Substitutions in a minibinder against LolA

The target is the outer membrane lipoprotein carrier protein LolA from Microbulbifer.

Target sequence: MQQIETRLQKSPRMLGRFTQKKTLPQLSRPLLSSGVVALSKERGVSWRVVQPLQSHLIMSEEGAGDDALARQIAYPLLQIFRGDFARLDELFEVQAQLREESWSVTLTPRSEVLAGFIASIEVSGNKSIESIHLAEANEAITEMQLIGLQPVSETDPEFTAEFSEQ

Starting binder sequence: LRIRFRFSGDPGFANREPTEEQLRELLKRLLGGDADPKEIESVVEELMKNPNDLLLFLLFVVP

This is the structural model for those sequences.
């Protein structure tokens, strides 16, 4: 775990793009999307789909978030994007593999509550997270590639726009 | 923890889960006009039964 955290670039602000494929057992074809991802130590995660539809999701730790559902799912996902595998070890059995140019982590839920919606998560990358494979308990699969994550300044206008509520 | 989302055309972020009708409309837009209505209803039924599955769908799929 510590070796993976050492490889990860620790920047308070990261900006990049993503592609995503969601396979649902009820659908004859997958849902494909792409867009912009912004990671902020202070503000959380911004997930903005640009194609095929425009949508914008912001996940943050701040405030009186009173949605109990959000706490059960959003906290682990936020820790994944932060690369905080020590916090994840409280909720998941963590199996890590280090290679010369990459690392991967497989997360399997410790509790039946968490296993009720997450079967497993696999995260991989090198200096930054590059791939997330989420297997849901309902057999849905989400495959995500993060591309070109780079540190940005606090005043970067593209980054700032990602957390704007207008 | 807080999760906020905004769909194309909405004036601002919402703090609530989508309704069944909103979810159906979203799926129709994502899949296009030739989507099988039975597949859409099957997904809607599953997601509405299980709030955790709905959240996972929204976080990693175009809402």
């Amino acid at each position: 775990m510590q070796q993976i955290e050492t490889r990860l670039q620790k920047s308070p602000r990261m900006l990049g793009r993503f592609t995503q494929k969601k396979t649902l057992p009820q659908l004859s074809r997958p849902l494909l999307s792409s867009g912009v991802v912004a990671l902020s130590k202070e503000r959380g995660v911004s997930w903005r789909v640009v194609q095929p539809l425009q949508s914008h999701l912001i996940m943050s730790e701040e405030g009186a978030g009173d949605d109990a559902l959000a706490r059960q799912i959003a906290y682990p996902l936020l820790q994944i994007f932060r690369g905080d595998f020590a916090r994840l070890d409280e909720l998941f059995e963590v199996q890590a593999q280090l290679r010369e140019e990459s690392w991967s982590v497989t997360l399997t839920p410790r509790s039946e509550v968490l296993a009720g919606f997450i079967a497993s998560i696999e995260v991989s990358g090198n200096k930054s997270i590059e791939s997330i494979h989420l297997a849901e308990a309902n057999e849905a699969i989400t495959e995500m590639q993060l591309i070109g994550l780079q540190p940005v300044s606090e005043t970067d206008p593209e980054f700032t726009a990602e957390f704007s509520e207008q | 923890l807080r999760i906020r989302f905004r769909f194309s055309g909405d004036p601002g972020f919402a703090n609530r889960e989508p309704t069944e009708e909103q979810l159906r409309e979203l799926l129709k837009r994502l899949l296009g006009g030739d989507a099988d209505p039975k597949e859409i209803e099957s997904v809607v039924e599953e997601l509405m039964k299980n709030p955790n599955d709905l959240l996972l769908f929204l976080l990693f799929v175009v809402p």

All structures and effects on binding described here come from computational prediction, not from laboratory measurement.

1. What do L to Q at position 31 and V to L at position 61 do to the starting binder, the first parent? The binder's helical L31 rests against target L27 and L31 and hydrogen-bonds to target R29 through backbone, while its loop residue V61 touches target K22 and L31. Prediction: Binding is about the same, so the parent stays. Q31 keeps the contacts and adds a hydrogen bond to target R29's backbone, while L61 only grazes the target. Gains and losses may cancel.

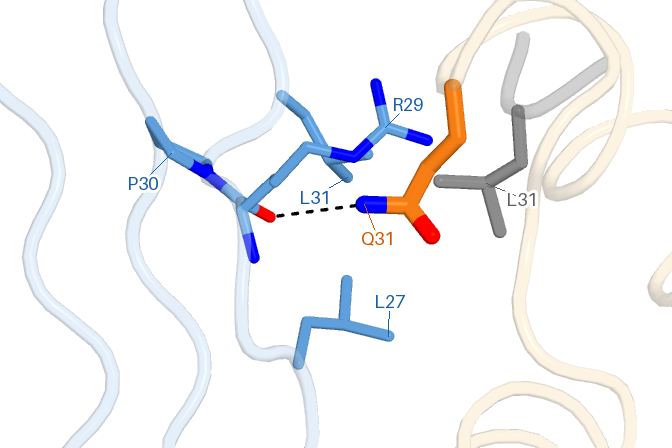
L to Q at position 31 near target L27, R29 and L31, with the old side chain gray, the new one orange and the target blue, as in all close-ups. Dashes in these pictures mark polar contacts in a single prediction; the text goes by what most predictions agree on, which may be fewer bonds.

2. What about V to I at position 62, in the binder's tail, where valine touches target V49? Prediction: Binding holds steady, and the parent is kept. I62 trades that contact for a backbone hydrogen bond to target S55, so the extra carbon seems to find no useful packing.

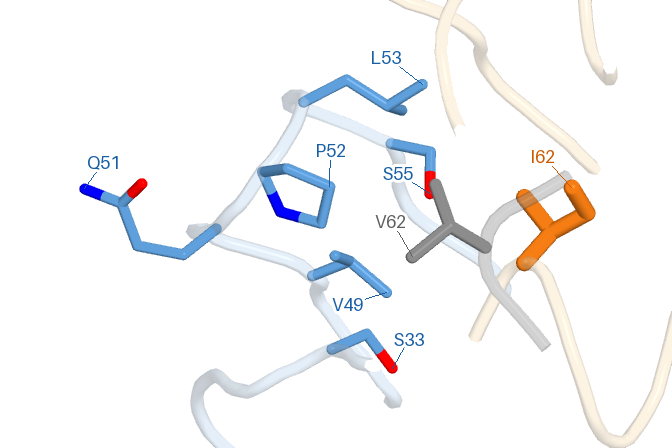
V to I at position 62 near target V49 and S55.

3. How does D to E at position 34 affect this binder loop's salt bridge with target R29? Prediction: Binding is unchanged, as is the parent. E34 makes the same bridge, suggesting that either length of acidic side chain can reach the flexible arginine.

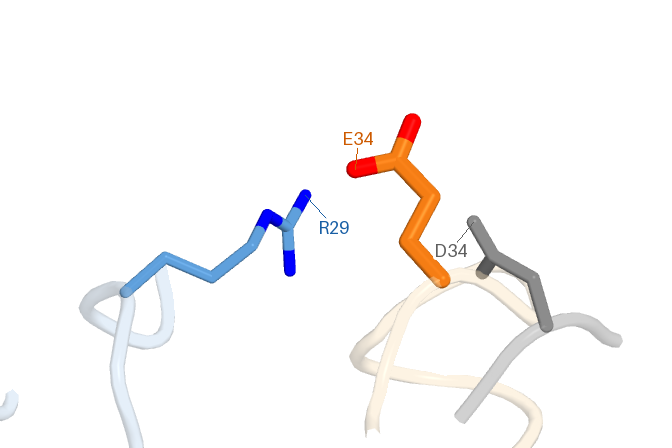
D to E at position 34 near target R29.

4. What follows from F to S at position 60 with P to Y at position 63? In the binder's tail, F60 nestles among target L77, F81, L134, T142 and M144, and P63 touches target S55. Prediction: The candidate binds about as tightly as the parent, which stays. S60 gives up the greasy pocket but hydrogen-bonds to target K22, and Y63 meets target L57. These contacts may offset the missing ring.

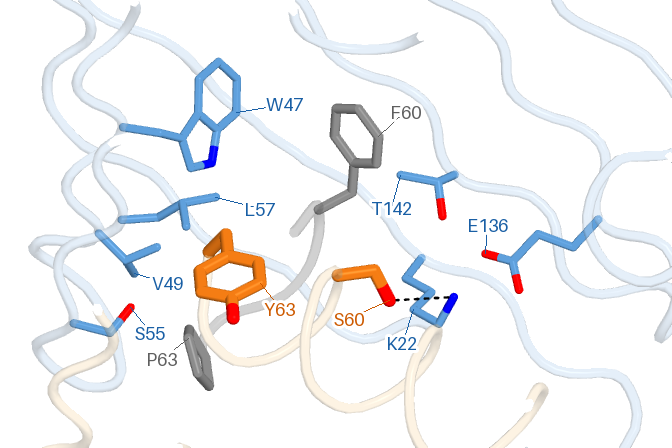
F to S at position 60 and P to Y at position 63 near target K22, S55, L57 and T142.

5. How do R to S at position 4 and R to I at position 29 fare? The binder's strand residue R4 pairs backbones with target I58 and forms a salt bridge with target E165, while its helical R29 leans on target L53. Prediction: Binding stays level, and neither is kept. S4 loses both interactions, whereas I29 still meets target L53. The contacts do not explain why the losses are tolerated.

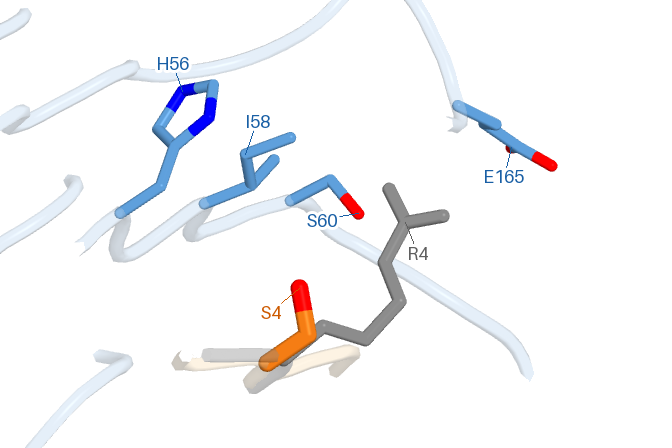
R to S at position 4 near target I58 and E165.

6. What does R to N at position 2 do, where the binder's strand pairs with the backbone of target S60? Prediction: There is no real change in binding, and the parent remains. N2 keeps the pairing, probably because that bond needs no particular side chain.

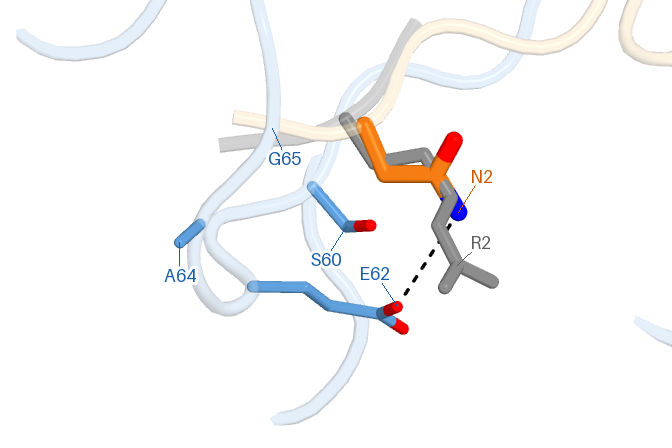
R to N at position 2 near target S60 and E62.

7. What comes of S to N at position 42, a binder helix residue touching target Q26? Prediction: Binding matches the parent's, and the substitution is dropped. N42 touches the same glutamine, and its amide finds no hydrogen bond to the target that might add strength.

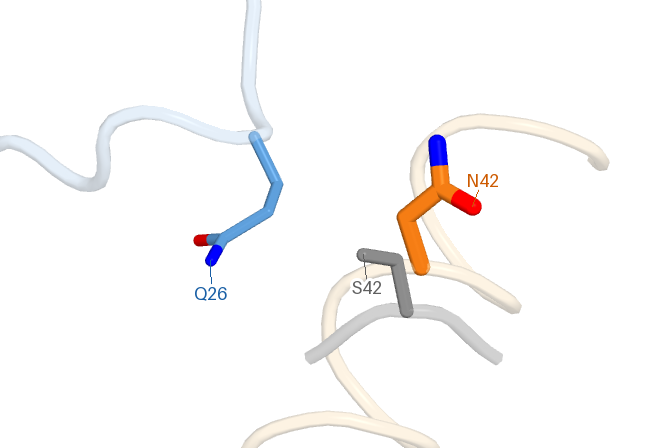
S to N at position 42 near target Q26.

8. What about L to I at position 56, where the binder's last helix meets target I73, F117 and E136? Prediction: Binding is much the same, so leucine stays. I56 reaches the same residues, suggesting that this largely nonpolar patch accepts either branching pattern.

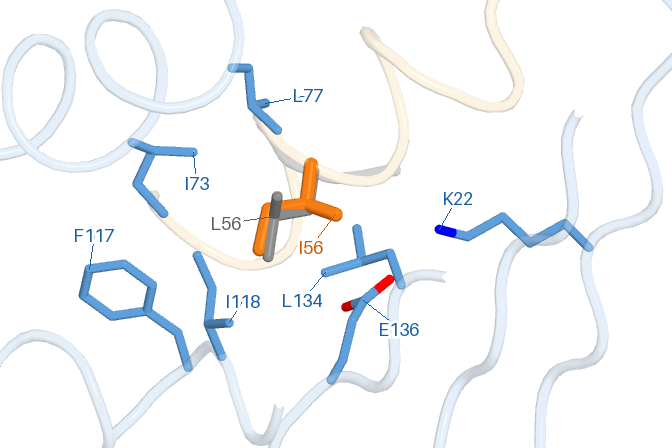
L to I at position 56 near target I73, F117 and E136.

9. What happens with F to S at position 60 and V to P at position 61? The binder's F60 occupies the pocket around target L77 and M144, and its V61 touches target K22 and L31. Prediction: Binding is comparable, and the parent stands. S60 hydrogen-bonds to target K22, while P61 settles against target F18, Q20, W47 and M144. Proline may replace some of the lost nonpolar contact.

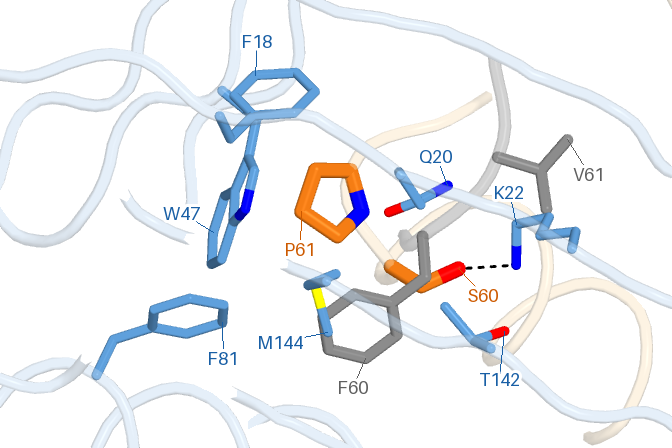
F to S at position 60 and V to P at position 61 near target K22, W47 and M144.

10. What do R to Q at position 6 and R to H at position 29 bring? The binder's strand residue R6 pairs with target H56 and hydrogen-bonds to the backbone of target Q166, and its R29 touches target L53. Prediction: Binding hardly moves, and neither is adopted. Q6 loses both bonds, while H29 keeps its contact. Neither arginine appears essential.

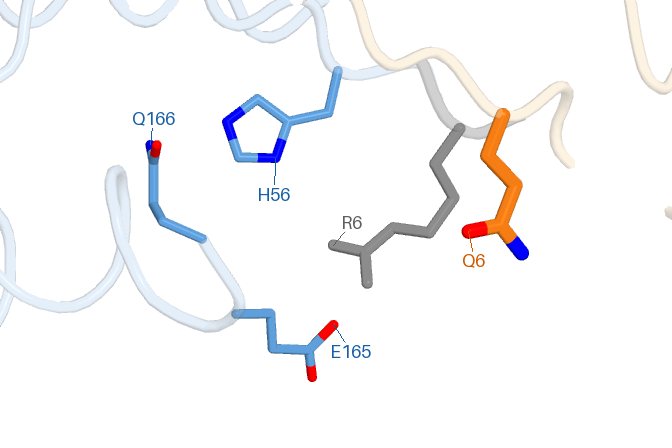
R to Q at position 6 near target H56 and Q166.

11. How does L to I at position 56 combine with F to A at position 60? The binder's L56 touches target I73, F117 and E136, and its F60 fills the neighboring pocket. Prediction: Binding is again similar, leaving the parent in place. I56 keeps its partners, while A60 retains only target T142 and a backbone bond to target Q20. The contacts do not explain why losing the ring costs so little.

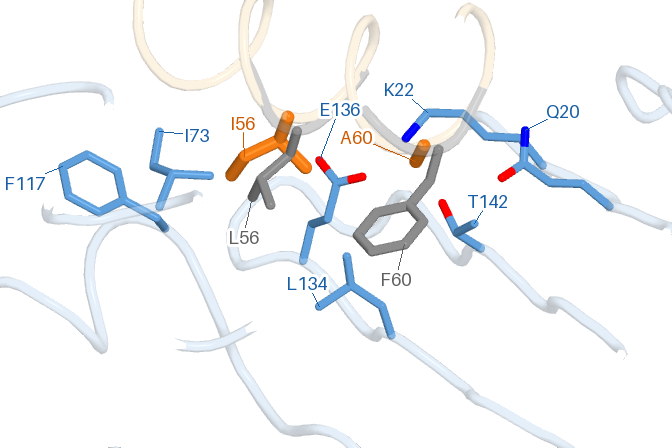
F to A at position 60 and L to I at position 56 near target Q20, I73, F117 and T142.

12. What does R to E at position 6 do, where the binder's arginine bonds to the backbones of target H56 and Q166? Prediction: This candidate binds more tightly and becomes the parent. E6 keeps only the pairing with target H56. Elsewhere, target D66 gains a backbone bond with binder L1 and a salt bridge with binder R16, while binder S8 loses its pairing with target Q54. Since the candidate with glutamine here was neutral, the negative charge may matter, perhaps by shifting how the strand sits.

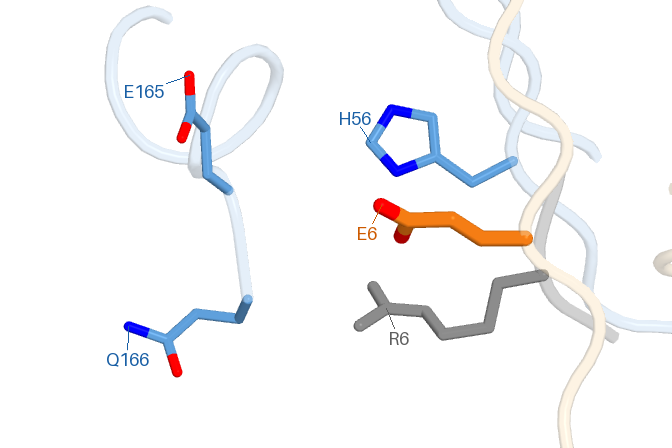
R to E at position 6 near target H56, E165 and Q166.

13. What about S to A at position 42, where the binder's serine lies against target Q26? Prediction: Binding is no different, and the parent is retained. A42 keeps the contact. As with asparagine, the result suggests that serine's hydroxyl contributes little.

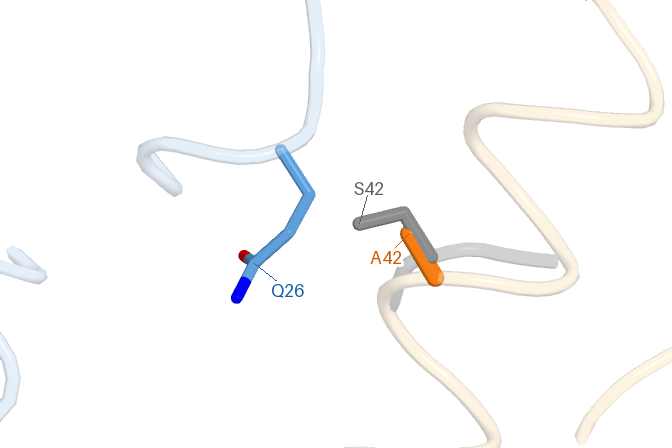
S to A at position 42 near target Q26.

14. How do I to V at position 3 and E to Q at position 46 fare? The binder's strand residue I3 contacts target D66, A70 and A74, and its helical E46 only brushes target Q26 and N138. Prediction: Binding is on a par with the parent, which stays. The shorter V3 makes only faint contact, while Q46 hydrogen-bonds to target Q26. The effects may balance, or both may be small.

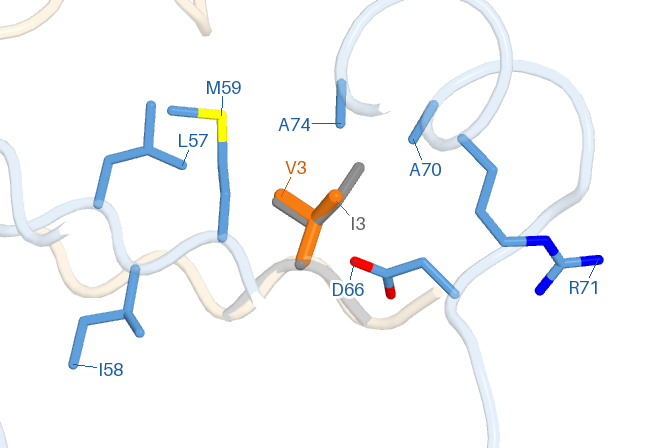
I to V at position 3 near target D66, A70 and A74.

15. What follows from L to M at position 1 with V to P at position 61? The binder's L1 touches target E61, R71, A74 and Y75 and bonds to target D66's backbone, while its V61 touches target K22 and L31. Prediction: Tighter binding makes this candidate the parent. M1 now also reaches target M59 and L78, and its backbone bonds to target E61 instead. P61 lies against target Q20, W47 and M144, with backbone bonds to Q20 and K22. Both plausibly improve nonpolar packing, but their shares cannot be separated.

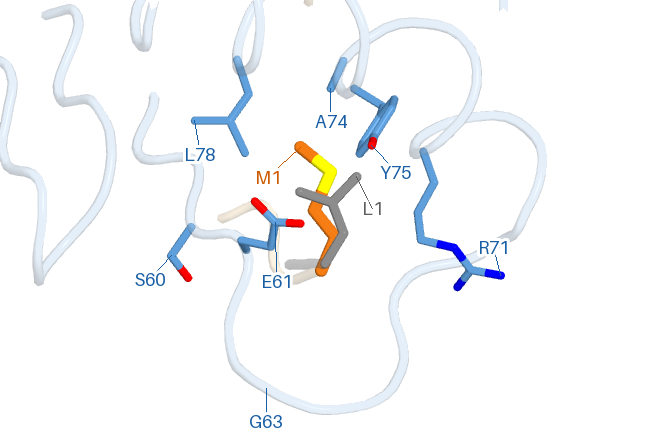
L to M at position 1 near target E61, R71, A74, Y75 and L78.

16. What do S to G at position 8 and V to A at position 62 do? The binder's loop residue S8 now hydrogen-bonds to the backbone of target Q54, and its V62 makes a backbone bond to target Q20. Prediction: The candidate binds more weakly and is discarded. Both bonds disappear, and binder P61 loses touch with target W47 and M144. Glycine may loosen the loop, or the tail may have slipped; neither substitution can be blamed alone.

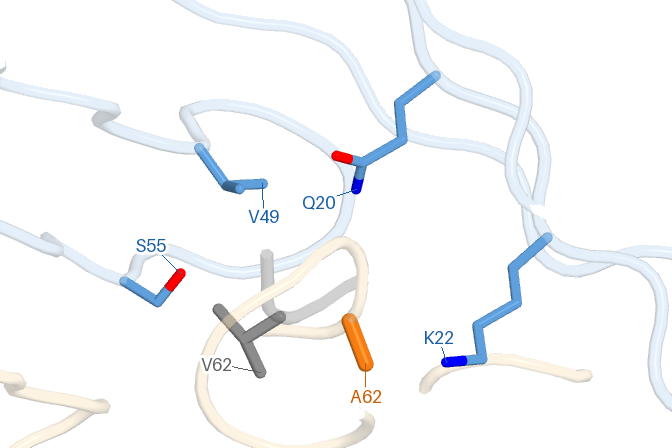
V to A at position 62 near target Q20 and S55.

17. What happens with L to Y at position 55 and V to A at position 62? The binder's helical L55 rests on target L69 and I73, and its V62 has the backbone bond to target Q20. Prediction: Binding is tighter, and this candidate becomes the parent. Y55 also covers target A70, while A62 makes backbone bonds to target Q20 and K22. The broad ring may suit this nonpolar helix face. A62 also appeared in the previous candidate, so its own contribution is uncertain.

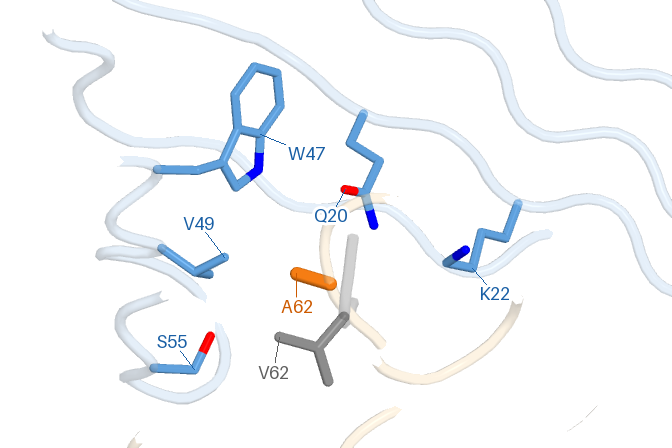
V to A at position 62 near target Q20 and K22.

18. What does I to V at position 3 do by itself? The binder's I3 touches target D66, A70 and A74 and makes a backbone bond to D66. Prediction: Binding is essentially unchanged, and the parent stays. V3 loses the bond and only skims the surface, suggesting that close packing here adds little.

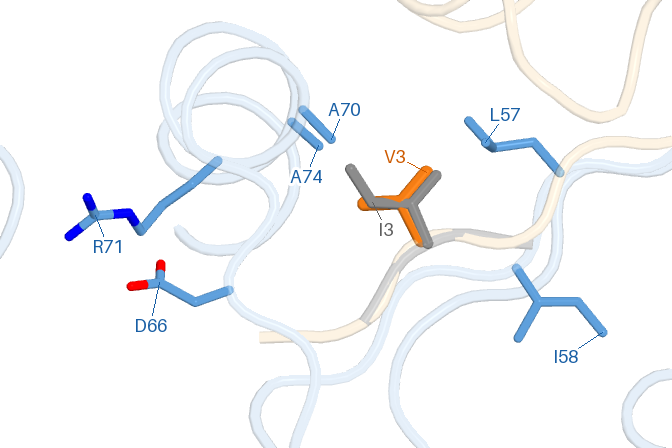
I to V at position 3 near target D66, A70 and A74.

The best design is candidate 17, which carries M1, E6, Y55, P61 and A62. It is predicted to bind far more tightly than the starting binder, with a confidently modelled interface.

Final binder sequence: MRIRFEFSGDPGFANREPTEEQLRELLKRLLGGDADPKEIESVVEELMKNPNDLYLFLLFPAP

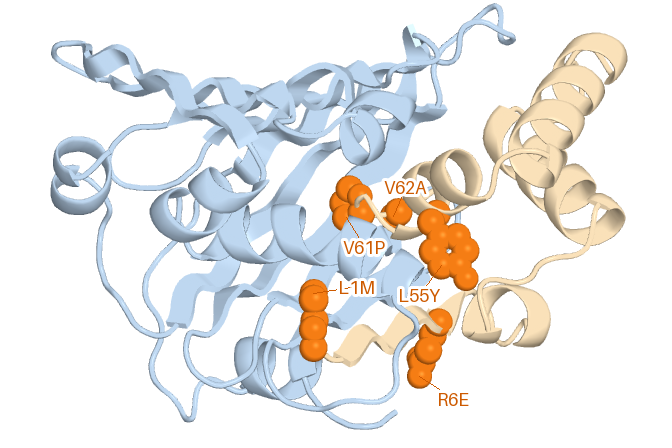
The final complex, with the target pale blue, the binder pale orange and side chains that differ from the start as orange spheres.

What does this target want from a binder? The predictions favor a strand whose backbone, at binder positions 2, 4, 6 and 8, pairs with target S60, I58, H56 and Q54. Glutamate is preferred to arginine at binder position 6, the only gain traced to a single substitution. Around the target helix from L69 to L78, they favor nonpolar or aromatic side chains: methionine at binder position 1, tyrosine at 55, and leucine or isoleucine at 56. In the binder's tail, they favor proline at 61 against target W47 and M144, with neighboring backbone bonded to target Q20 and K22. The choices at 1, 55, 61 and 62 are supported only in pairs.

Binder F60 fills a nonpolar pocket, although smaller residues were tolerated alongside other substitutions. Either acid serves at binder position 34, opposite target R29, and the substitutions tried at 2, 3, 29 and 42 offer no predicted gain. The combination to avoid is glycine at 8 with alanine at 62, which is predicted to bind more weakly and draws the binder's proline away from its nonpolar partners.